# Nanobody design against an Acidovorax globin

The target is a globin from an unclassified *Acidovorax*; the sequence may be one domain of it.

Target sequence, numbered sequentially: MPGGPVAAGLRGPAPAGLYQALGEQEGIARLMDDLVERAVKDPRIGPIFQESFKQTKPQALKDSLTAQICLLAGGPCEYDGVDMQSAHMNMKIDKSHFNALVELLQDAMDARRIPFTQQNRLLALLAPMHRDIITVR

Starting nanobody (VHH), also numbered sequentially: EVQLQASGGGLVQAGGSLRLSCAASRSISTSVYSGWYRQAPGKQRELVASISMRGRTKYPDSVKGRFAISRDNAENTVYLQMNSLKPEDTAVYYCNTVGFLNIDFWGQGTQVTVSS

Backbone model:
């Protein structure tokens, strides 16, 4: 189906105009650069990123995240998982790590002056992921 | 907690066919990729089929034309159809699904043995 079901686990079509509002592929790439720089410095999640970078170049992670956000926002990108190095980046995050990443993403979007309404649209696409992450009790 | 279960392996004669299944215990909301990999004793794990969020499939030359990956979102299941099997396809086959932030979910392997 053209424009058929979005990715497995996503319901409904990508929000109209979000890809453009994030600055298209180049803007999303800069947003992901900012996010990763914030994450490696953050005491809550930085150690996980630093450990991952022993096995994977930071640019590979940034490129992967850019493709993922582009797809979720309705952009023209593809996520190509044939890169075995990307598959080996198995970051072990829990729900508290995810919440920290959401906060850092909000900070990065604020710094890049993305309007709050567009920020909320992106966050709504990521919210179901909270359910999918293994909970640490 | 999402769990993947790979099944459908077994013993088959060269030239035969098998269909592997990789079922998720529940829908993975942000999946961007699913793949099938194999590992023979003493070899590195290799990708044999992938399917992207938009349905684009990819295969290495060693299996292109013989293997086909497909997805059934209603059943939360990814399939690998293997035709014209050769002894060199003997391996443990693994499936995975990748979500946002490259969070991987892997299934336990299923053995495929192709006799000459």
């Amino acid at each position: 189906m053209p424009g058929g079901p979005v990715a497995a686990g996503l319901r409904g079509p990508a929000p109209a105009g979000l890809y453009q509002a994030l600055g298209e592929q180049e803007g999303i790439a800069r947003l992901m650069d900012d996010l990763v720089e914030r994450a490696v410095k953050d005491p809550r999640i930085g150690p996980i990123f630093q450990e991952s970078f022993k096995q994977t170049k930071p640019q590979a992670l940034k490129d992967s995240l850019t493709a993922q956000i582009c797809l979720l926002a309705g952009g023209p990108c593809e996520y190509d998982g044939v890169d075995m190095q990307s598959a080996h980046m198995n970051m072990k995050i829990d729900k508290s790590h995810f919440n920290a990443l959401v906060e850092l993403l909000q900070d990065a979007m604020d710094a890049r002056r993305i309007p709050f309404t567009q920020q909320n649209r992106l966050l709504a696409l990521l919210a179901p992921m909270h359910r999918d992450i293994i909970t640490v009790r | 907690e999402v769990q993947l279960q790979a099944s459908g392996g077994g013993l088959v004669q060269a030239g035969g066919s098998l269909r592997l299944s990789c079922a998720a215990s529940r829908s993975i909301s942000t999946s961007v990729y699913s793949g099938w990999y194999r590992q023979a004793p003493g070899k590195q794990r290799e990708l044999v089929a992938s399917i992207s969020m938009r349905g684009r499939t990819k295969y290495p030359d060693s299996v292109k034309g013989r293997f086909a990956i497909s997805r059934d979102n209603a059943e939360n299941t990814v399939y690998l159809q293997m035709n014209s099997l050769k002894p060199e396809d003997t391996a443990v086959y693994y499936c995975n699904t990748v979500g946002f932030l490259n969070i991987d979910f892997w299934g336990q392997g299923t053995q495929v043995t192709v006799s000459s």

Structures and outcomes alike are computed by prediction models, and nothing here has been confirmed by experiment.

## R26K and Y33F

The first round makes two substitutions in CDR1 of the starting design, which is the first reference. R26K keeps a positive charge, and Y33F removes a hydroxyl. The model places neither old residue reliably against the target. The pair is computed to be unfavorable, so the reference stays. The new side chains have no dependable placement either, so contacts cannot explain the result.

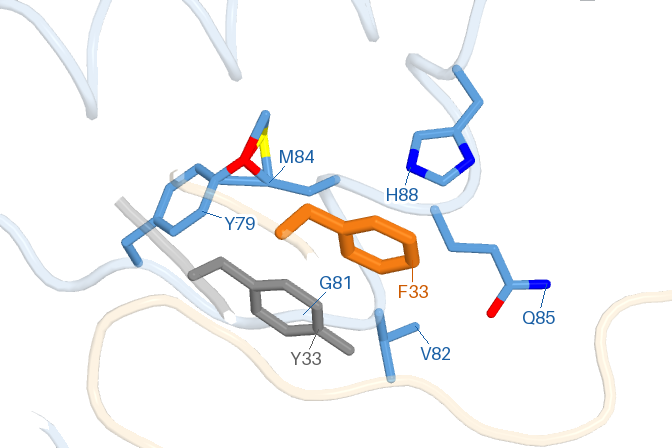
Y33F in CDR1, with the old side chain gray, the new one orange and target residues including Y79, V82 and H88 blue. Throughout, dashed lines are the polar contacts of just the one model drawn; the description keeps to bonds found in a majority of the models.

## S29L, V32F and Y33L

This round puts three hydrophobic side chains into CDR1 of the starting design, again from residues without a reliable placement. The triple is predicted to strengthen binding by a large margin and becomes the new reference. L29 now rests against target D132, F32 against Q68, L72 and Y79, and L33 against Y79 and D80. The likely reason is the added hydrophobic surface, though the three contributions cannot be separated.

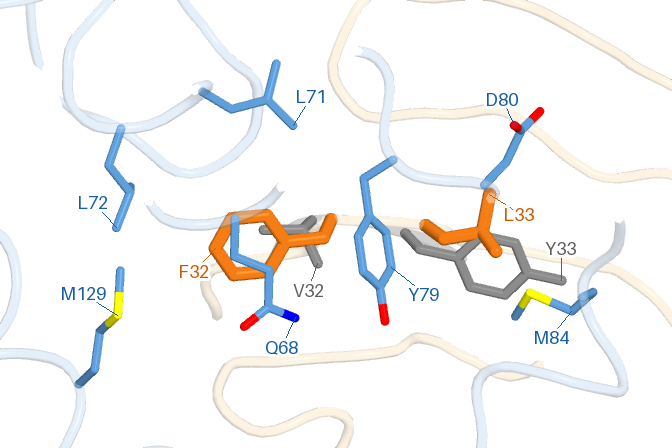
V32F and Y33L in CDR1, shown with target residues Q68, L72, Y79 and D80.

## R56Y

R56 sits in CDR2, where it lies against target E78. The substitution swaps its positive charge for an aromatic ring. Alone, it is expected to reduce affinity, and the reference keeps R56. Y56 finds no lasting contact, and nearby S52 loses its hydrogen bond to E78. Tyrosine probably suits this spot less because it has no positive charge to offer the acidic E78.

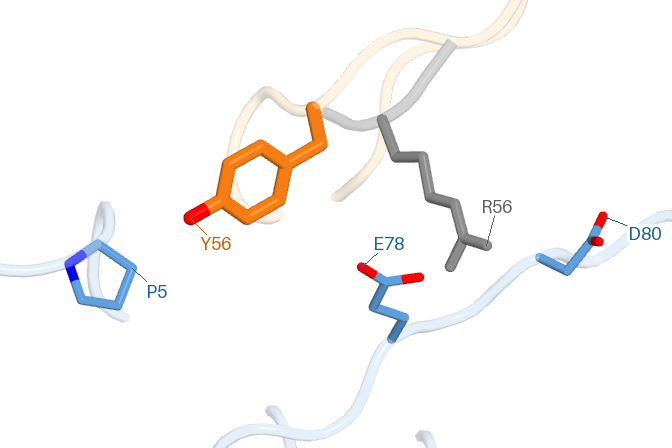
R56Y in CDR2, shown with target residues P5, E78 and D80.

## L33T and I103L

L33, in CDR1, touches target Y79 and D80; I103, in CDR3, touches M91 and I133. The first becomes smaller and more polar, while the second stays hydrophobic. Together they are inferior by the score, and far so; neither is kept. T33 meets D80 and G81, L103 moves to I93 and M129, and the whole pose shifts. The backbone of G99 loses its hydrogen bond to Q68, and F100 leaves I133, despite new contacts elsewhere. Threonine may be a poorer partner for the Y79 ring, but the round does not isolate it.

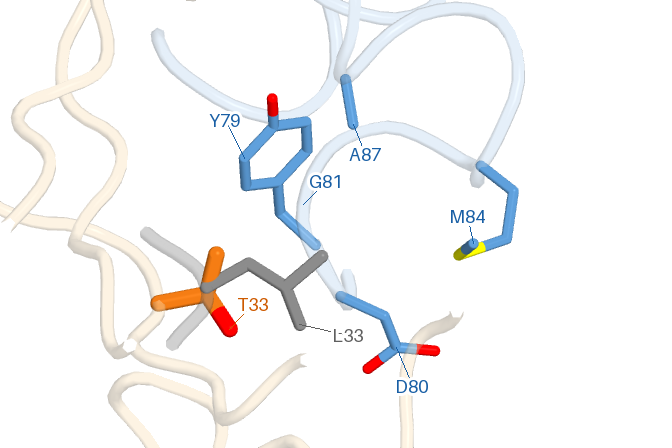
L33T in CDR1, shown with target residues Y79, D80 and G81.

## L33I and R54K

L33 again starts against Y79 and D80. R54, in CDR2, forms a salt bridge with target E78 and also touches L71 and P76. Both substitutions are conservative: one hydrophobic residue for another, one positive charge for another. The pair is nevertheless expected to be a much weaker binder, and the reference is unchanged. Neither new side chain is placed reliably. Since charge and hydrophobic character are both preserved, the contacts offer no clear reason.

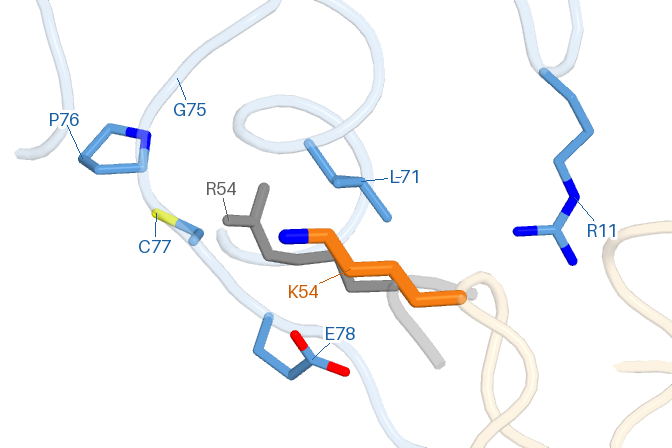
R54K in CDR2, shown with target residues L71, P76 and E78.

## T30I and F32T

In CDR1, T30 touches target M129 and its backbone hydrogen-bonds to D132, while F32 covers Q68, L72 and Y79. The substitutions make position 30 more hydrophobic and position 32 less so. The outcome is strongly unfavorable by the score, and the reference stands. I30 turns to Q68 and L72, T32 keeps only Q68 and Y79, and the pose shifts. R56 gains a salt bridge with D80 but leaves E78. A plausible cause is that threonine offers far less hydrophobic surface than phenylalanine, although T30I may contribute.

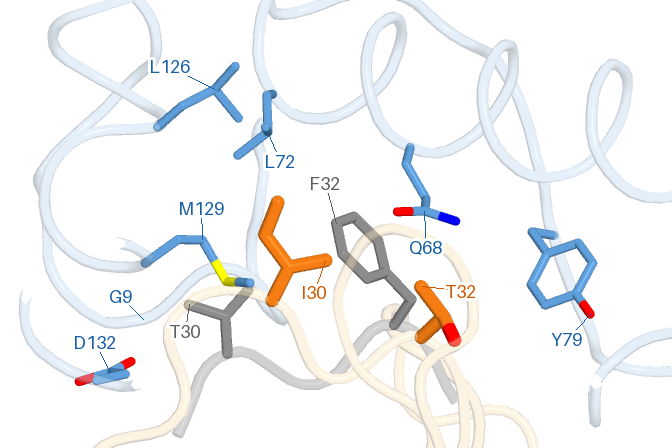
T30I and F32T in CDR1, shown with target residues Q68, L72, Y79, M129 and D132.

## R26P, T97L and V98L

The side chain of R26, in CDR1, hydrogen-bonds to the backbone of target R131. In CDR3, T97 has no steady contact and V98 lies against Y79. This round brings in a proline and two leucines. It is predicted to weaken binding severely, so all three are dropped. None of the new residues has a trustworthy placement. Proline cannot replace arginine's side-chain hydrogen bond, which may be part of the loss, but the three effects remain entangled.

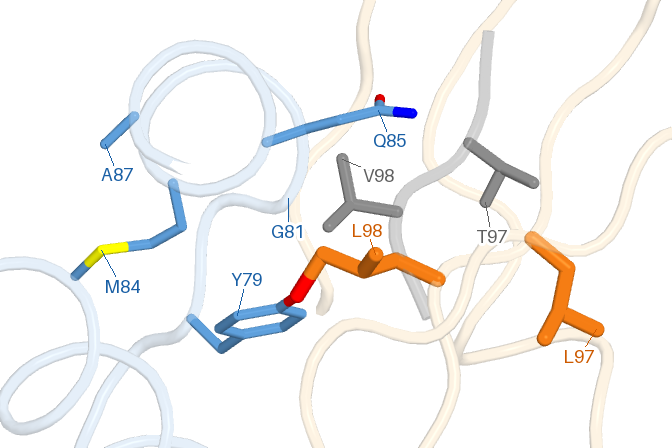
T97L and V98L in CDR3, shown with target residues Y79, G81 and M84.

## I28F and M53F

I28, in CDR1, makes only marginal contact with target D132, and M53, in CDR2, rests on L71. Both become phenylalanine. The pair is computed to be favorable and is carried forward as the new reference. F28 reaches G9, L10 and R11, while F53 keeps L71 and adds A7 and A8. R56 also gains a salt bridge with D80. The larger aromatic side chains probably cover more of the target's surface, with credit shared between them.

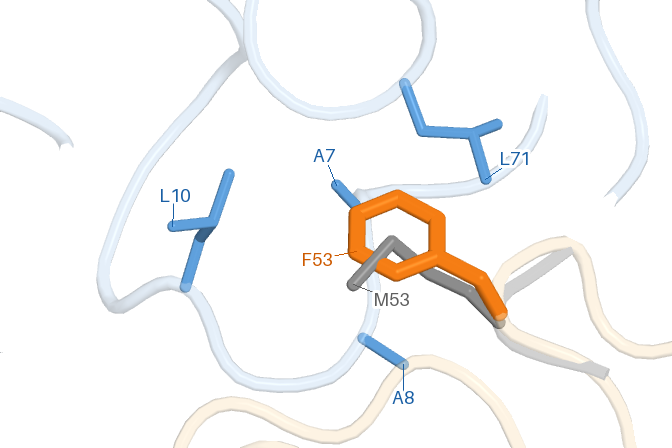
M53F in CDR2, shown with target residues A7, A8, L10 and L71.

## D104S

D104 sits in CDR3 and hydrogen-bonds to target H88. Serine is smaller and carries no charge. This single substitution is expected to enhance affinity, and S104 joins the reference. The H88 contact goes, but the backbone of S104 now hydrogen-bonds to N90. Elsewhere, R56 gains a salt bridge with E78 and L101 touches I133, while N102 loses its hydrogen bond to Q68. Perhaps the smaller residue lets the loop settle better against the target.

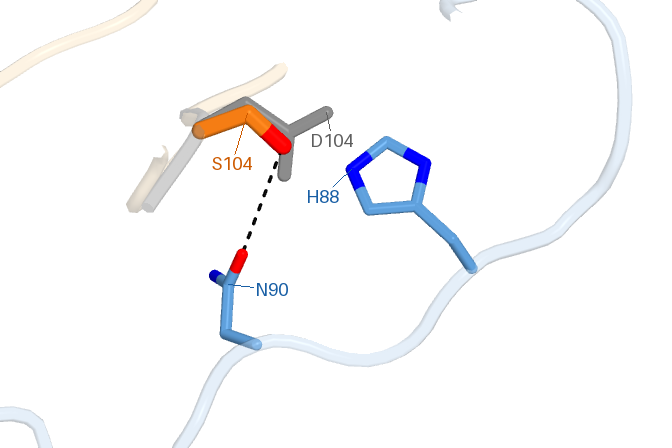
D104S in CDR3, shown with target residues H88 and N90.

## L29A, F100L and F105L

L29, in CDR1, and F105, in CDR3, both touch target D132. F100, also in CDR3, is buried among L65, Q68, I69, L126, M129 and I133. All three side chains shrink. The set is inferior by the score, and the reference holds. A29 meets P128 and M129, L100 keeps Q68, M129 and I133, and L105 has no steady contact. Lost hydrophobic bulk is the likely reason, but this round does not show where it matters most.

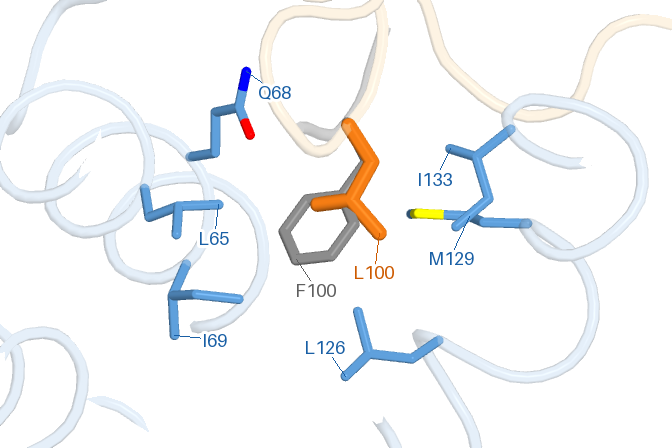
F100L in CDR3, shown with target residues L65, Q68, L126, M129 and I133.

## F32D, V98R and F100D

F32 covers target Q68, L71, L72 and Y79; V98 touches Y79; F100 fills the hydrophobic patch around L65, L126 and I133. This round replaces all three with charged residues. They are predicted to weaken binding drastically, and none is retained. No new side chain is placed with confidence. Charge is probably a poor match for these largely hydrophobic surroundings, though no single substitution can be blamed.

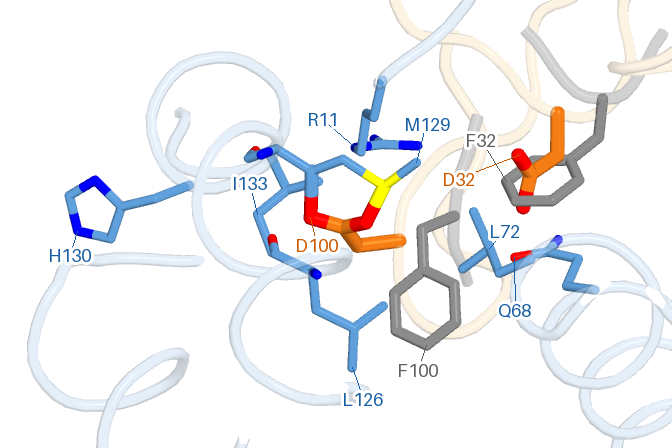
F32D in CDR1 and F100D in CDR3, shown with target residues Q68, L72, L126, M129 and I133.

## L29Y and S31V

Both positions are in CDR1: L29 rests on target D132, and S31 only grazes A8 and G9. Tyrosine brings a larger, aromatic side chain, and valine a hydrophobic one. By the score the pair is essentially neutral, so the reference is left as it is. Y29 meets P128 and M129, with its backbone hydrogen-bonding to D132, and V31 reaches A7. F28, however, leaves R11, and F105 leaves D132. The gains and losses may simply offset each other.

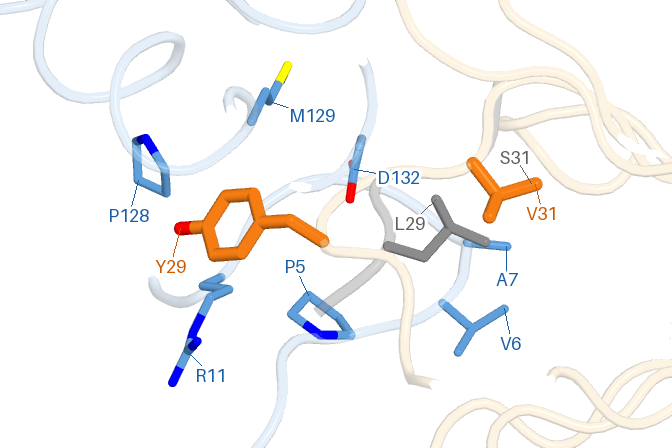
L29Y and S31V in CDR1, shown with target residues A7, P128, M129 and D132.

## S31D, L33G and S104R

S31 scarcely meets target A8 and G9, L33 lies against Y79, and the backbone of S104 hydrogen-bonds to N90. The round adds a negative charge, removes a side chain and adds a positive charge. The result is expected to be a far weaker binder, and the reference persists. D31 forms a salt bridge with R11, and the side chain of R104 hydrogen-bonds to S86 and the backbone of G81. Even so, the pose shifts and L101 loses I133. Glycine has no side chain to cover Y79, which may outweigh the new polar contacts.

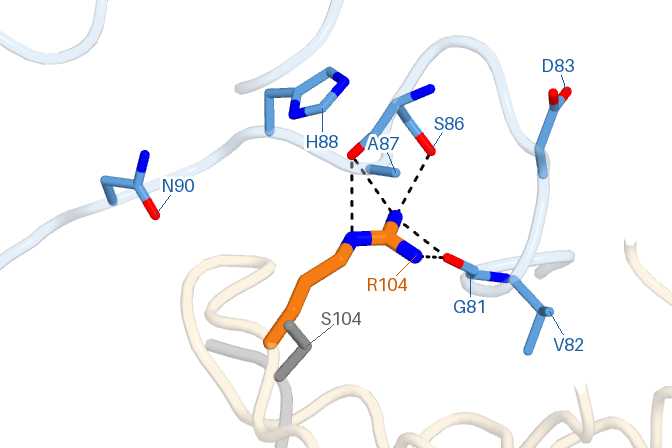
S104R in CDR3, shown with target residues G81, S86, H88 and N90.

## F100L

This round tests F100L alone, against the same broad patch of target L65, Q68, I69, L126, M129 and I133. Leucine is smaller and not aromatic. No real change in binding is predicted, and the reference keeps F100. L100 still touches Q68 and I133 but gives up the rest. Its hydrophobic character may be enough here, so F100L by itself does not account for the earlier loss alongside L29A and F105L.

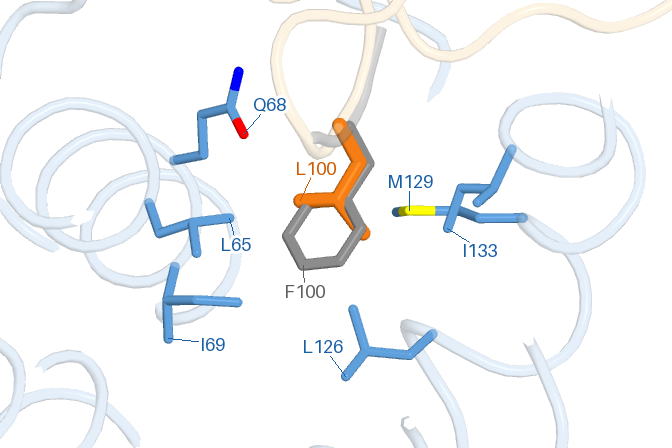
F100L as a single substitution, shown with target residues L65, Q68, I69, L126, M129 and I133.

## T30F, F53M and L101F

The side chain of T30 hydrogen-bonds to the backbone of target G9, and its own backbone pairs with D132. F53 covers A8, L10 and L71. L101, in CDR3, touches L65, L101 and I133 of the target. The three substitutions are computed to be highly unfavorable and are set aside. F30 meets P128, M129 and D132 without either hydrogen bond, M53 keeps only L71, and F101 loses L65 and I133. The pose shifts, and R56 loses its salt bridge with E78. Phenylalanine cannot replace the threonine side chain's hydrogen bond, one possible cause among several.

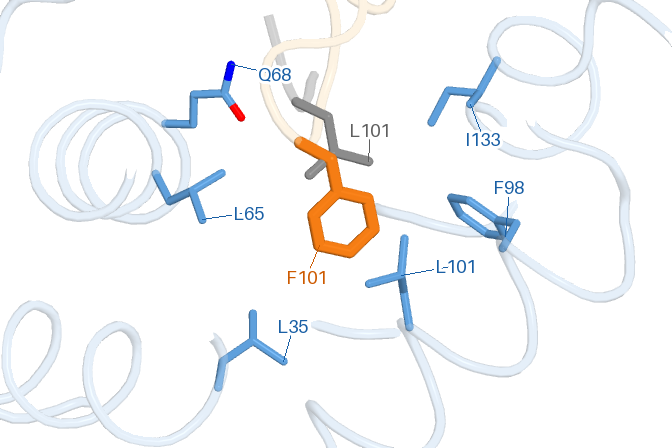
L101F in CDR3, shown with target residues L65, Q68, F98, L101 and I133.

## F53K and L101T

F53 again starts on target A8, L10 and L71, and L101 on L65, L101 and I133. Lysine brings a charge, and threonine is more polar than leucine. Together they are predicted to weaken binding greatly, and the reference survives intact. K53 makes no steady contact. T101 keeps L65 and its backbone hydrogen bond to Q68 but loses L101 and I133. More polar side chains probably suit these hydrophobic neighbors poorly, though the two effects are not separated.

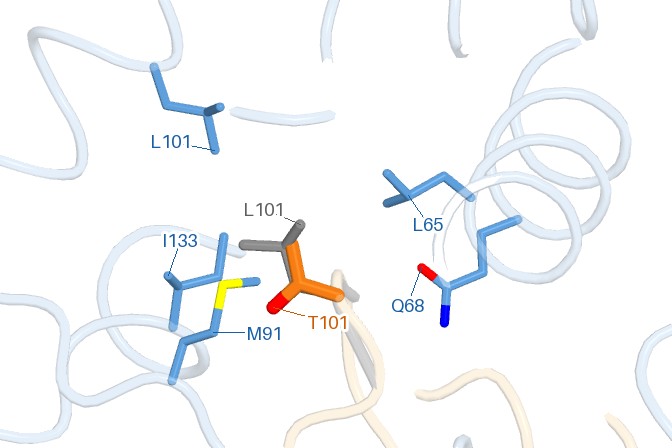
L101T in CDR3, shown with target residues L65, Q68, L101 and I133.

## The final design

The best design overall carries I28F, S29L, V32F, Y33L, M53F and D104S, and it is predicted to bind far better than the starting nanobody.

Final nanobody sequence: EVQLQASGGGLVQAGGSLRLSCAASRSFLTSFLSGWYRQAPGKQRELVASISFRGRTKYPDSVKGRFAISRDNAENTVYLQMNSLKPEDTAVYYCNTVGFLNISFWGQGTQVTVSS

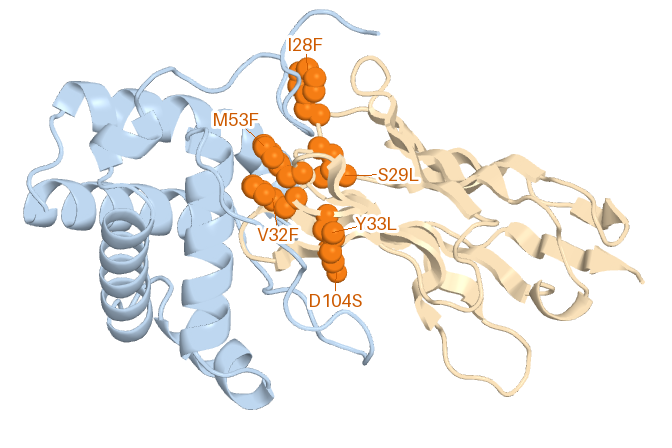
The whole final complex, with the target pale blue, the binder pale orange and the side chains that differ from the start as orange spheres.

## What this target wants from a binder

The predictions favor a hydrophobic core set against the target's helices. Binder F32, F100 and L101 cover the surface around L65, Q68, L72 and I133. Position 100 accepts leucine as well as phenylalanine; the polar or charged replacements at these three positions all fall in losing combinations. L33 beside Y79 is best left alone, since threonine, isoleucine and glycine each appear in a losing set, though never singly.

Around the target's N-terminal loop, large aromatic residues at 28 and 53 are favored as a pair. Position 29 appears tolerant, with tyrosine about as good as leucine when paired with S31V. T30 is worth keeping for its hydrogen bonds.

The acidic loop at E78 and D80 calls for positive charge. R56 has the clearest support, because R56Y was tested alone; R54 fits the same pattern, but its evidence is shared with L33I. At position 104, small, uncharged serine is favored over aspartate, while arginine appears only in a losing set.

The main things to avoid are charge in the hydrophobic core, loss of positive charge facing E78, and several simultaneous changes to residues that already hold the pose.